# Substitutions in a nanobody directed at a Sinorhizobium phage ABA sandwich domain-containing protein

Target sequence: MPEPDRKADRTIAYALGASERNGPTGVYWAIGEKNFTRIPAFTSSVDAAIIAVEAVGPIRSLGVTVGRGSTHRAILNDGEYCEGSTPAIALCIAALKQLSTRSEE

Starting nanobody (VHH) sequence: QVQLVESGGGSVQAGGSLRLSCAASGRNFSYYNRAWFRQAPGKERENVAVIKGLNGKTYYAESVKGRFTISRDNAKNTVYLQMNSLKPEDTAVYYCAAQNALARRYFRPESYEYWGQGTQVTVSS

Modelled complex:
Amino acid sequence: MPEPDRKADRTIAYALGASERNGPTGVYWAIGEKNFTRIPAFTSSVDAAIIAVEAVGPIRSLGVTVGRGSTHRAILNDGEYCEGSTPAIALCIAALKQLSTRSEE
Amino acid sequence: QVQLVESGGGSVQAGGSLRLSCAASGRNFSYYNRAWFRQAPGKERENVAVIKGLNGKTYYAESVKGRFTISRDNAKNTVYLQMNSLKPEDTAVYYCAAQNALARRYFRPESYEYWGQGTQVTVSS
Repeated sequence: MPEPDRKADRTIAYALGASERNGPTGVYWAIGEKNFTRIPAFTSSVDAAIIAVEAVGPIRSLGVTVGRGSTHRAILNDGEYCEGSTPAIALCIAALKQLSTRSEE
Repeated sequence: QVQLVESGGGSVQAGGSLRLSCAASGRNFSYYNRAWFRQAPGKERENVAVIKGLNGKTYYAESVKGRFTISRDNAKNTVYLQMNSLKPEDTAVYYCAAQNALARRYFRPESYEYWGQGTQVTVSS
């Protein structure tokens, strides 16, 4: 995913099992044990991207670099370094990468 | 509104080929795992093929390996099953299905959240 956008945010949310629910005050999204009145800004907010990382599984170690320019790096657990155009995107890529290599049961 | 719709089923003589399509709407399914299942009369629904959303890795039932190919076109939100060298025992209703990327069981029907209506494939001698 090359840039932050709301399409990418929705794609990530549903890939991570987001479910749309109806509540007393309107529609909300459930992702894991957390509820949101709007899909988190995974690709533009580091705090939101950490929600995606947590949804993949237990965090044993997590690193992110925030540098000048357009290249940022993240690493989750014993995975590979991942690059993104924002720190949030790098974290999302690290989470999805770990998920993509996970063994079936 | 999420919907999966199969097409391409029909009747064919043994040795023939068919290509099934499963078009998804209402959500981008690029990261979902996509699968084909089939169910013959009196039998339980069984996995035919799986394609992983995040890495594109494919898996096949032993009975179809080498004859069937699962593929996808993410731009069209569509998954395909190319079925070659068809046999009478391939006769079944074929279903496409999808599960989110967190799923840990790829071959069990109960692990799949979204299903198409099914398309009949009949292979005659």

Residues are numbered sequentially along each chain, rather than by an antibody scheme. The site on the target comprised a helical stretch around Tyr14 and Ala15, another around Leu96 to Ser100, and the charged C-terminal tail, Arg102 to Glu105. In the starting design, the nanobody's CDR1 loop lay mainly against the first stretch, CDR2 met the second, and CDR3 reached both as well as the tail.

All structures and effects described here were predicted by computation and assessed at the interface; none was measured. Each step was built on, and compared with, the best design up to that point, termed the reference.

## CDR3 along the helices and tail

Step 1 put phenylalanine in place of Asn100 and isoleucine in place of Arg104, and the variant ranked far lower than the starting design. Binder Asn100 had rested against target Ala15 and Gly17, while binder Arg104 had held target Glu105 through a salt bridge and a main-chain hydrogen bond. The variant could not be placed reliably on the target. Crowding at the helix end or loss of the charge pair could have been responsible, but the two were not separated.

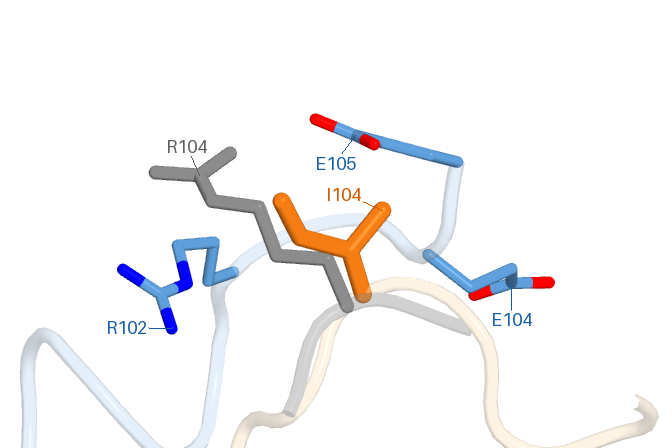
Isoleucine in place of Arg104, overlaid on the reference pose, with the old side chain gray, the new one orange and target Arg102, Glu104 and Glu105 blue. The close-ups each come from a single predicted structure, whose polar contacts are dashed; some don't hold up in repeat predictions, and the text doesn't count them.

In step 2, tyrosine in place of Leu102 was strongly disfavored by the calculation. The binder's leucine had lain against target Leu16 and Leu99, with its backbone hydrogen-bonded to target Arg102. No dependable complex emerged with tyrosine, whose longer, hydroxyl-tipped side chain may have fitted this aliphatic patch poorly.

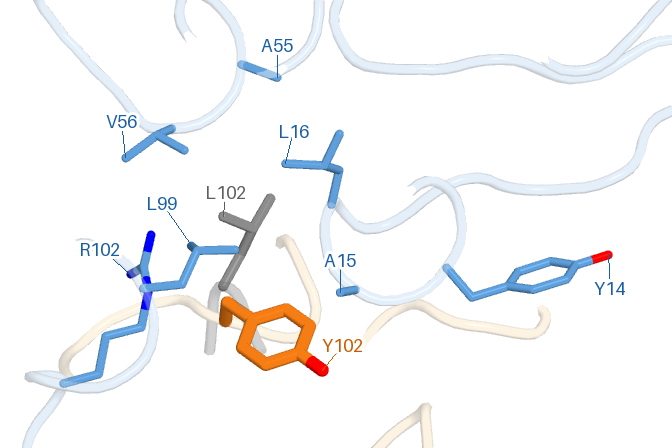
Tyrosine in place of Leu102, shown with target Leu16, Ala55, Leu99 and Arg102.

Aspartate in place of Asn100, in step 3, scored far below the reference. The binding geometry became uncertain, although the substitution nearly preserved the shape that had fitted against target Ala15 and Gly17. Aspartate adds a negative charge and cannot donate the amide's hydrogen bonds, which plausibly made it unsuitable near the backbone carbonyls at a helix end.

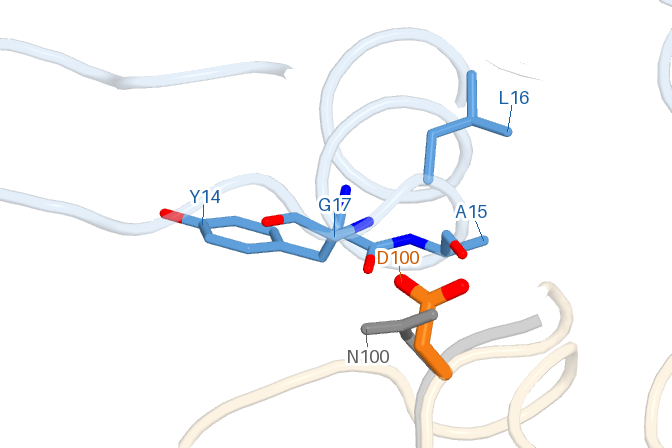
Aspartate in place of Asn100, overlaid on the reference pose beside target Tyr14 to Gly17.

Step 4 introduced serine in place of Asn100 and ranked lower. Where asparagine had nestled against target Ala15 and Gly17, serine only grazed Leu16 and Gly17. Elsewhere, binder Leu102 gained contact with target Ala55 and binder Arg104 hydrogen-bonded to the backbone of target Val56, but binder Tyr31 lost target Leu96. A neutral polar residue thus appeared more tolerable than aspartate, though serine was probably too short to fill the space. The starting design remained the reference.

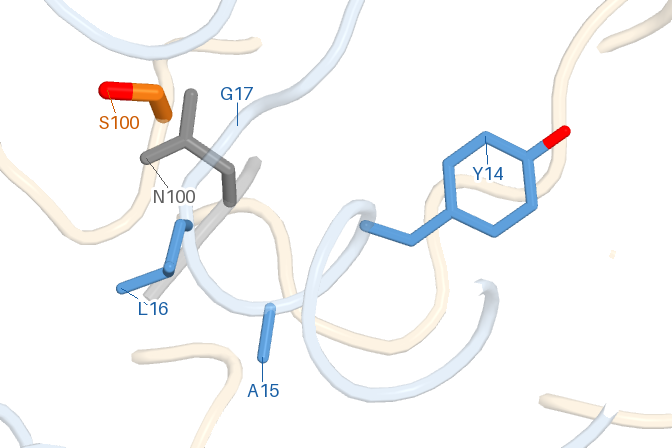
Serine in place of Asn100, with target Tyr14, Ala15, Leu16 and Gly17.

## The junction between helix and tail

Step 5 combined arginine in place of Lys52 with phenylalanine in place of Tyr106, a pair expected to enhance affinity. In CDR2, lysine had only brushed target Ser100 and Arg102, whereas arginine hydrogen-bonded to the backbone of target Leu99 and Arg102. Its longer reach and broad array of donors suit exposed carbonyls where a helix gives way to a loop. In CDR3, phenylalanine kept the tyrosine's contact with target Glu104 and added Ser103. Either substitution could have contributed, and both were carried into the new reference.

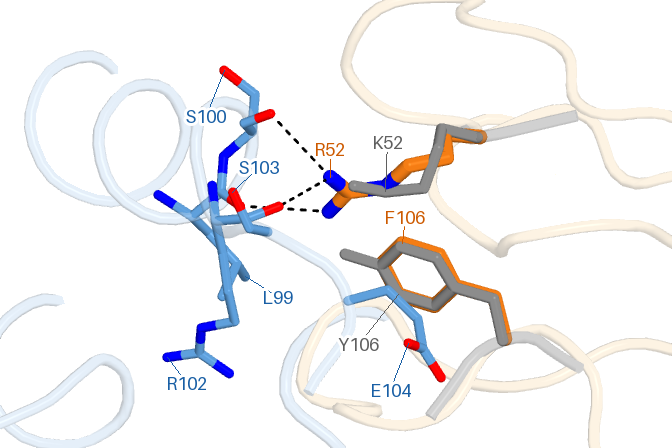
Arginine in place of Lys52 and phenylalanine in place of Tyr106, with target Leu99, Ser100 and Arg102 to Glu104.

With phenylalanine in place of Arg52, step 6 scored far below this reference. The ring could not reproduce arginine's hydrogen bonds to the backbone of target Leu99 and Arg102, and the prediction gave no trustworthy arrangement of the two proteins. This suggested that the position needed polar donors more than bulk.

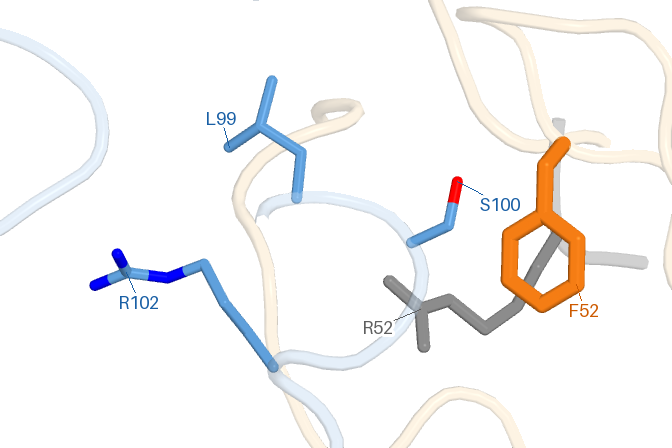
Phenylalanine in place of Arg52, beside target Leu99, Ser100 and Arg102.

## The helical face

In step 7, isoleucine in place of Arg27 and histidine in place of Leu54 were together heavily disfavored by the calculation. In CDR1, arginine had leaned on target Tyr14, but isoleucine found no consistent partner. In CDR2, histidine kept the leucine's contacts with target Leu99 and Ser100, gave up Leu96, and reached Ala15, hydrogen-bonding to its backbone. Binder Tyr31 also lost target Thr11, and binder Ala101 no longer packed against target Ala15. The new hydrogen bond apparently did not offset the lost packing, though neither substitution could be blamed alone.

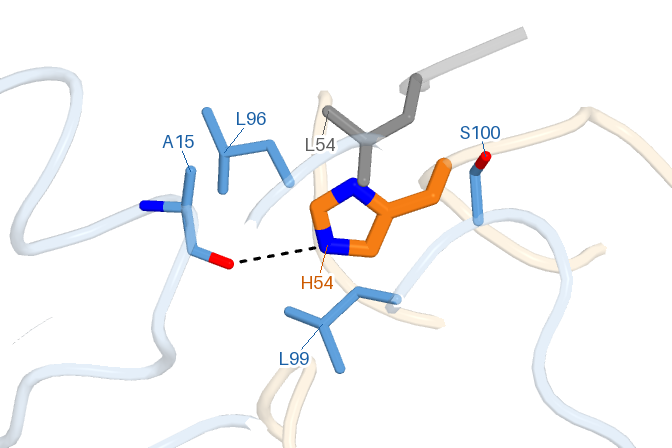
Histidine in place of Leu54, with target Ala15, Leu96, Leu99 and Ser100.

Leucine in place of Asn100 ranked far lower in step 8. It offered similar size without polarity at the CDR3 position facing target Ala15 and Gly17, and no reliable binding mode was found. Together with the aspartate and serine results, this implied that both the dimensions and the neutral polarity of the amide mattered.

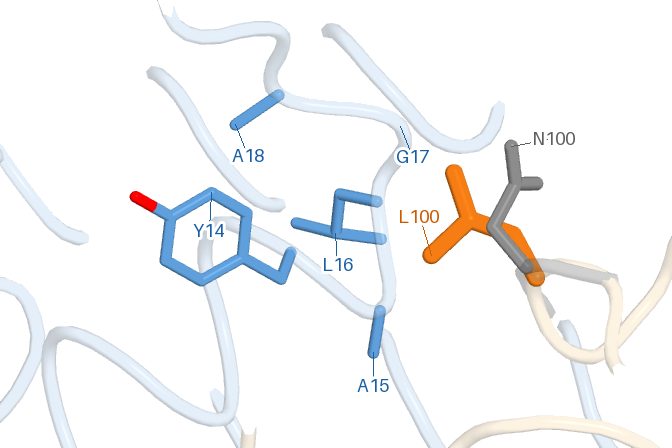
Leucine in place of Asn100, superimposed on the reference pose near target Tyr14 to Ala18.

Step 9 put phenylalanine in place of Leu54 and scored above the reference. Leucine had touched target Leu96, Leu99 and Ser100; the ring instead lay further back along that helix, against Ile93, Leu96 and Lys97. These residues, including the hydrocarbon stem of the lysine, probably offered a good nonpolar bed for an aromatic face. Binder Tyr31, Tyr32 and Arg52 gained contacts with target Met1, Ala15 and Ser100, respectively, while binder Ala101 lost its packing against target Ala15. This variant became the reference.

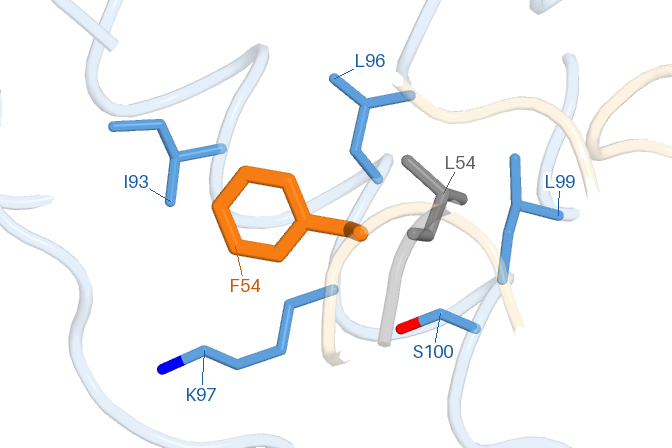
Phenylalanine in place of Leu54, with target Ile93, Leu96, Lys97, Leu99 and Ser100.

## Around target Leu99 and Ser100

Isoleucine in place of Leu102 and leucine in place of Phe106, in step 10, were expected to reduce affinity sharply. Binder Leu102 had sat among target Leu16, Ala55 and Leu99, and binder Phe106 had covered target Ser103 and Glu104. Both CDR3 positions stayed hydrophobic, yet the complex could not be modelled with confidence. Shape therefore seemed important, whether through branching nearer the backbone at 102, loss of the ring at 106, or both.

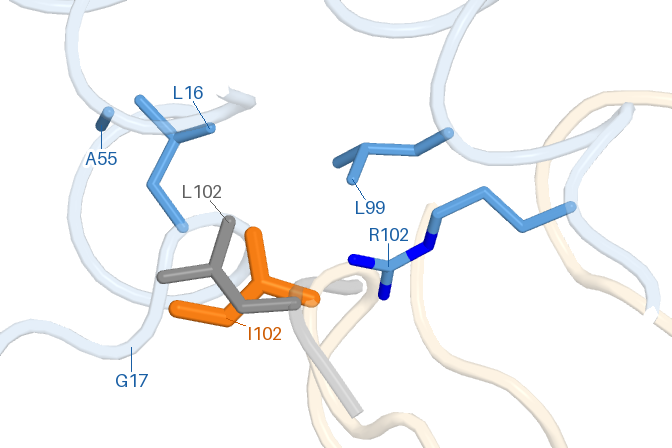
Isoleucine in place of Leu102, shown with target Leu16, Ala55, Leu99 and Arg102.

Step 11, aspartate in place of Asn55, ranked far lower. This CDR2 asparagine had lain against target Ser100 and hydrogen-bonded to it through both backbone and side chain. With aspartate, the nanobody's placement was uncertain. Losing a side-chain donor or partly burying a charge may have been the cause.

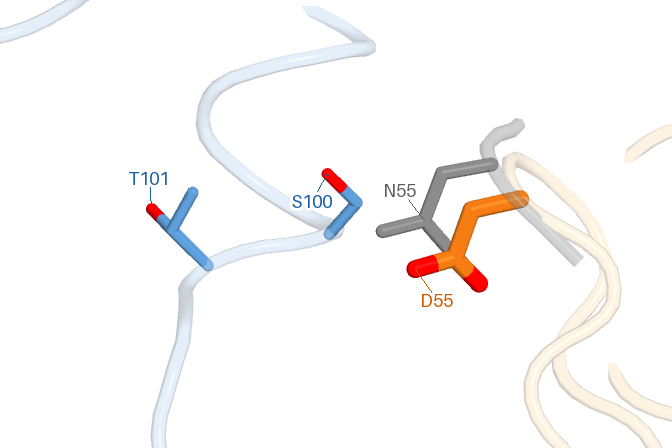
Aspartate in place of Asn55, beside target Ser100 and Thr101.

Step 12, serine in place of Asn55, was favored by the calculation. Serine preserved the packing and hydrogen bonds with target Ser100 and also bonded to that residue's backbone. A compact, uncharged hydroxyl, able to donate as well as accept, seemed well matched to this close approach. Ser55 joined Arg52, Phe54 and Phe106 in the reference.

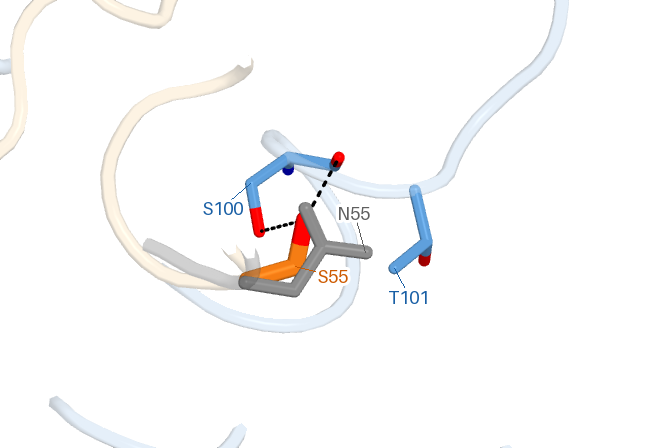
Serine in place of Asn55, beside target Ser100 and Thr101.

## The tail and the adjoining helix

In step 13, asparagine in place of Ala103 and proline in place of Arg104 scored far below the reference. In CDR3, the alanine had made only glancing contact with target Arg102. Binder Arg104, despite lying near that like charge, had formed a salt bridge and a main-chain hydrogen bond with target Glu105. No credible docking was obtained for the variant. Proline removes both the charge and the backbone NH and restricts loop shape, making it a plausible cause, but an effect of the asparagine was not excluded.

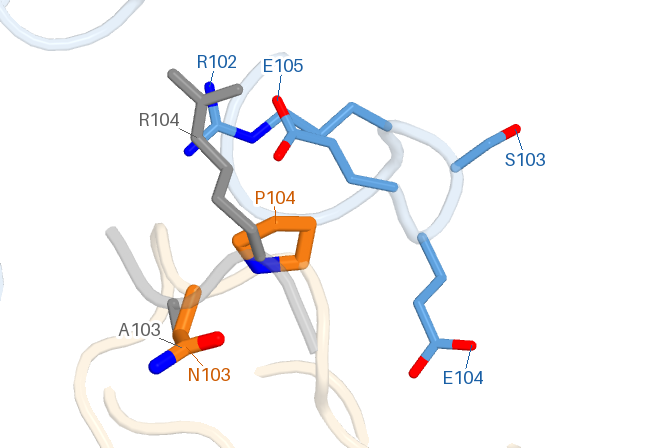
Asparagine in place of Ala103 and proline in place of Arg104, overlaid on the reference pose with target Arg102 to Glu105.

Glycine in place of Phe54 and isoleucine in place of Phe107 ranked lower in step 14. Glycine gave up the ring's packing against target Ile93, Leu96 and Lys97 and merely skimmed that helix. In CDR3, isoleucine still touched target Glu104 but lacked the backbone hydrogen bond that Phe107 had made to it. Binder Leu102 and Phe106 also lost target Ala55 and Ser103, respectively. The interface appeared looser overall, with each substitution's share unresolved.

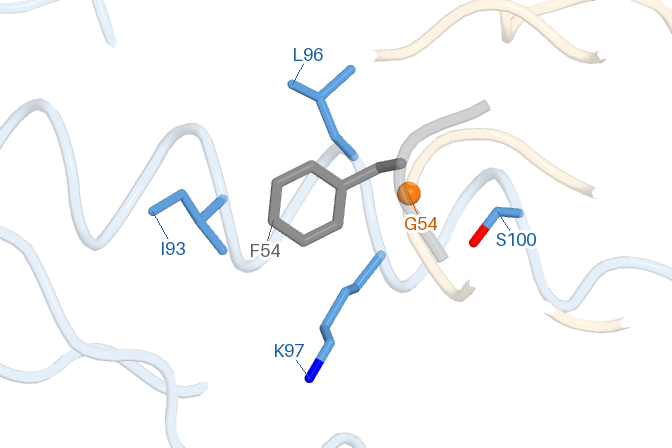
Glycine in place of Phe54, with target Ile93, Leu96, Lys97 and Ser100.

## Polar side chains of CDR1 and CDR2

Step 15 paired phenylalanine in place of Tyr32 with glutamate in place of Arg52 and was strongly disfavored by the calculation. Binder Tyr32 had hydrogen-bonded to the backbone of target Tyr14, and binder Arg52 to that of target Leu99 and Arg102. Neither new side chain could donate such bonds, and the variant had no well-defined position on the target. Any attraction between glutamate and target Arg102 was apparently insufficient to rescue the pair.

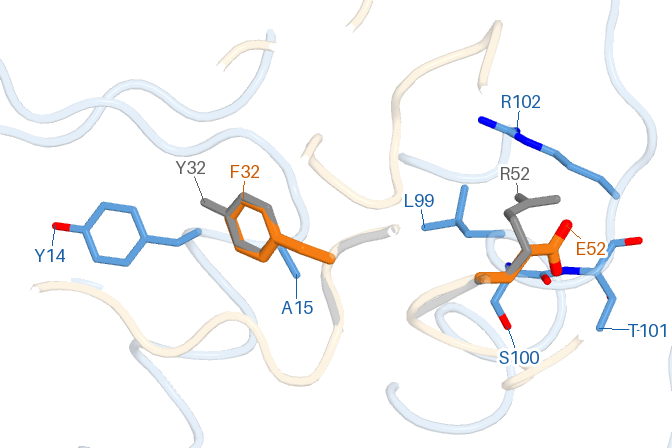
Phenylalanine in place of Tyr32 and glutamate in place of Arg52, superimposed on the reference pose with target Tyr14, Ala15 and Leu99 to Arg102.

In step 16, threonine in place of Lys57 was expected to reduce affinity. This CDR2 lysine had only marginal contact with target Ser100 and Thr101, and threonine made no persistent contact. So small a difference did not readily explain the result, and lysine was retained.

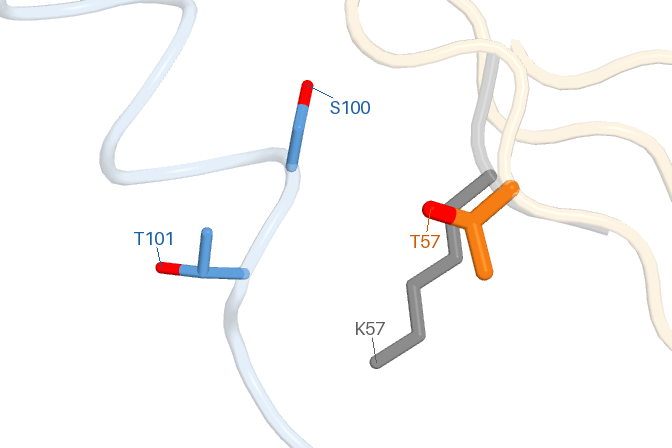
Threonine in place of Lys57, with target Ser100 and Thr101.

## The interface as a whole

The best design was the variant from step 12, which ranked far higher than the start and had a confidently predicted interface. It carried arginine in place of Lys52, phenylalanine in place of Leu54, serine in place of Asn55 and phenylalanine in place of Tyr106.

Final nanobody sequence: QVQLVESGGGSVQAGGSLRLSCAASGRNFSYYNRAWFRQAPGKERENVAVIRGFSGKTYYAESVKGRFTISRDNAKNTVYLQMNSLKPEDTAVYYCAAQNALARRFFRPESYEYWGQGTQVTVSS

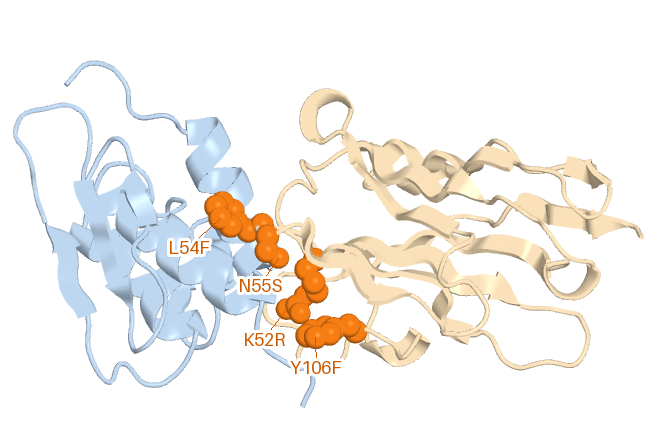
The final complex, with the target pale blue, the nanobody pale orange and the side chains that differ from the start as orange spheres.

The predictions favored a binder that combined closely fitted nonpolar side chains on the helices with hydrogen bonds to the target's backbone. In CDR2, this meant arginine at 52 for the backbone of target Leu99 and Arg102, a nonpolar aromatic ring at 54 for target Ile93, Leu96 and Lys97, a small hydroxyl at 55 for target Ser100, and lysine left at 57. In CDR3, they favored a neutral amide at 100, leucine at 102 for target Leu16, Ala55 and Leu99, and arginine at 104 with phenylalanines at 106 and 107 along the tail. In CDR1, Arg27, Tyr31 and Tyr32 covered the helix around target Tyr14, although no CDR1 position, nor 104, 106 or 107, was varied alone.

The calculation disfavored acidic side chains at binder positions 55 and 100, hydrophobic replacements at 52 and 100, a shorter residue at 100 and tyrosine at 102. Paired substitutions also cautioned against glutamate at 52, histidine or glycine at 54, isoleucine at 102 and loss of arginine at 104.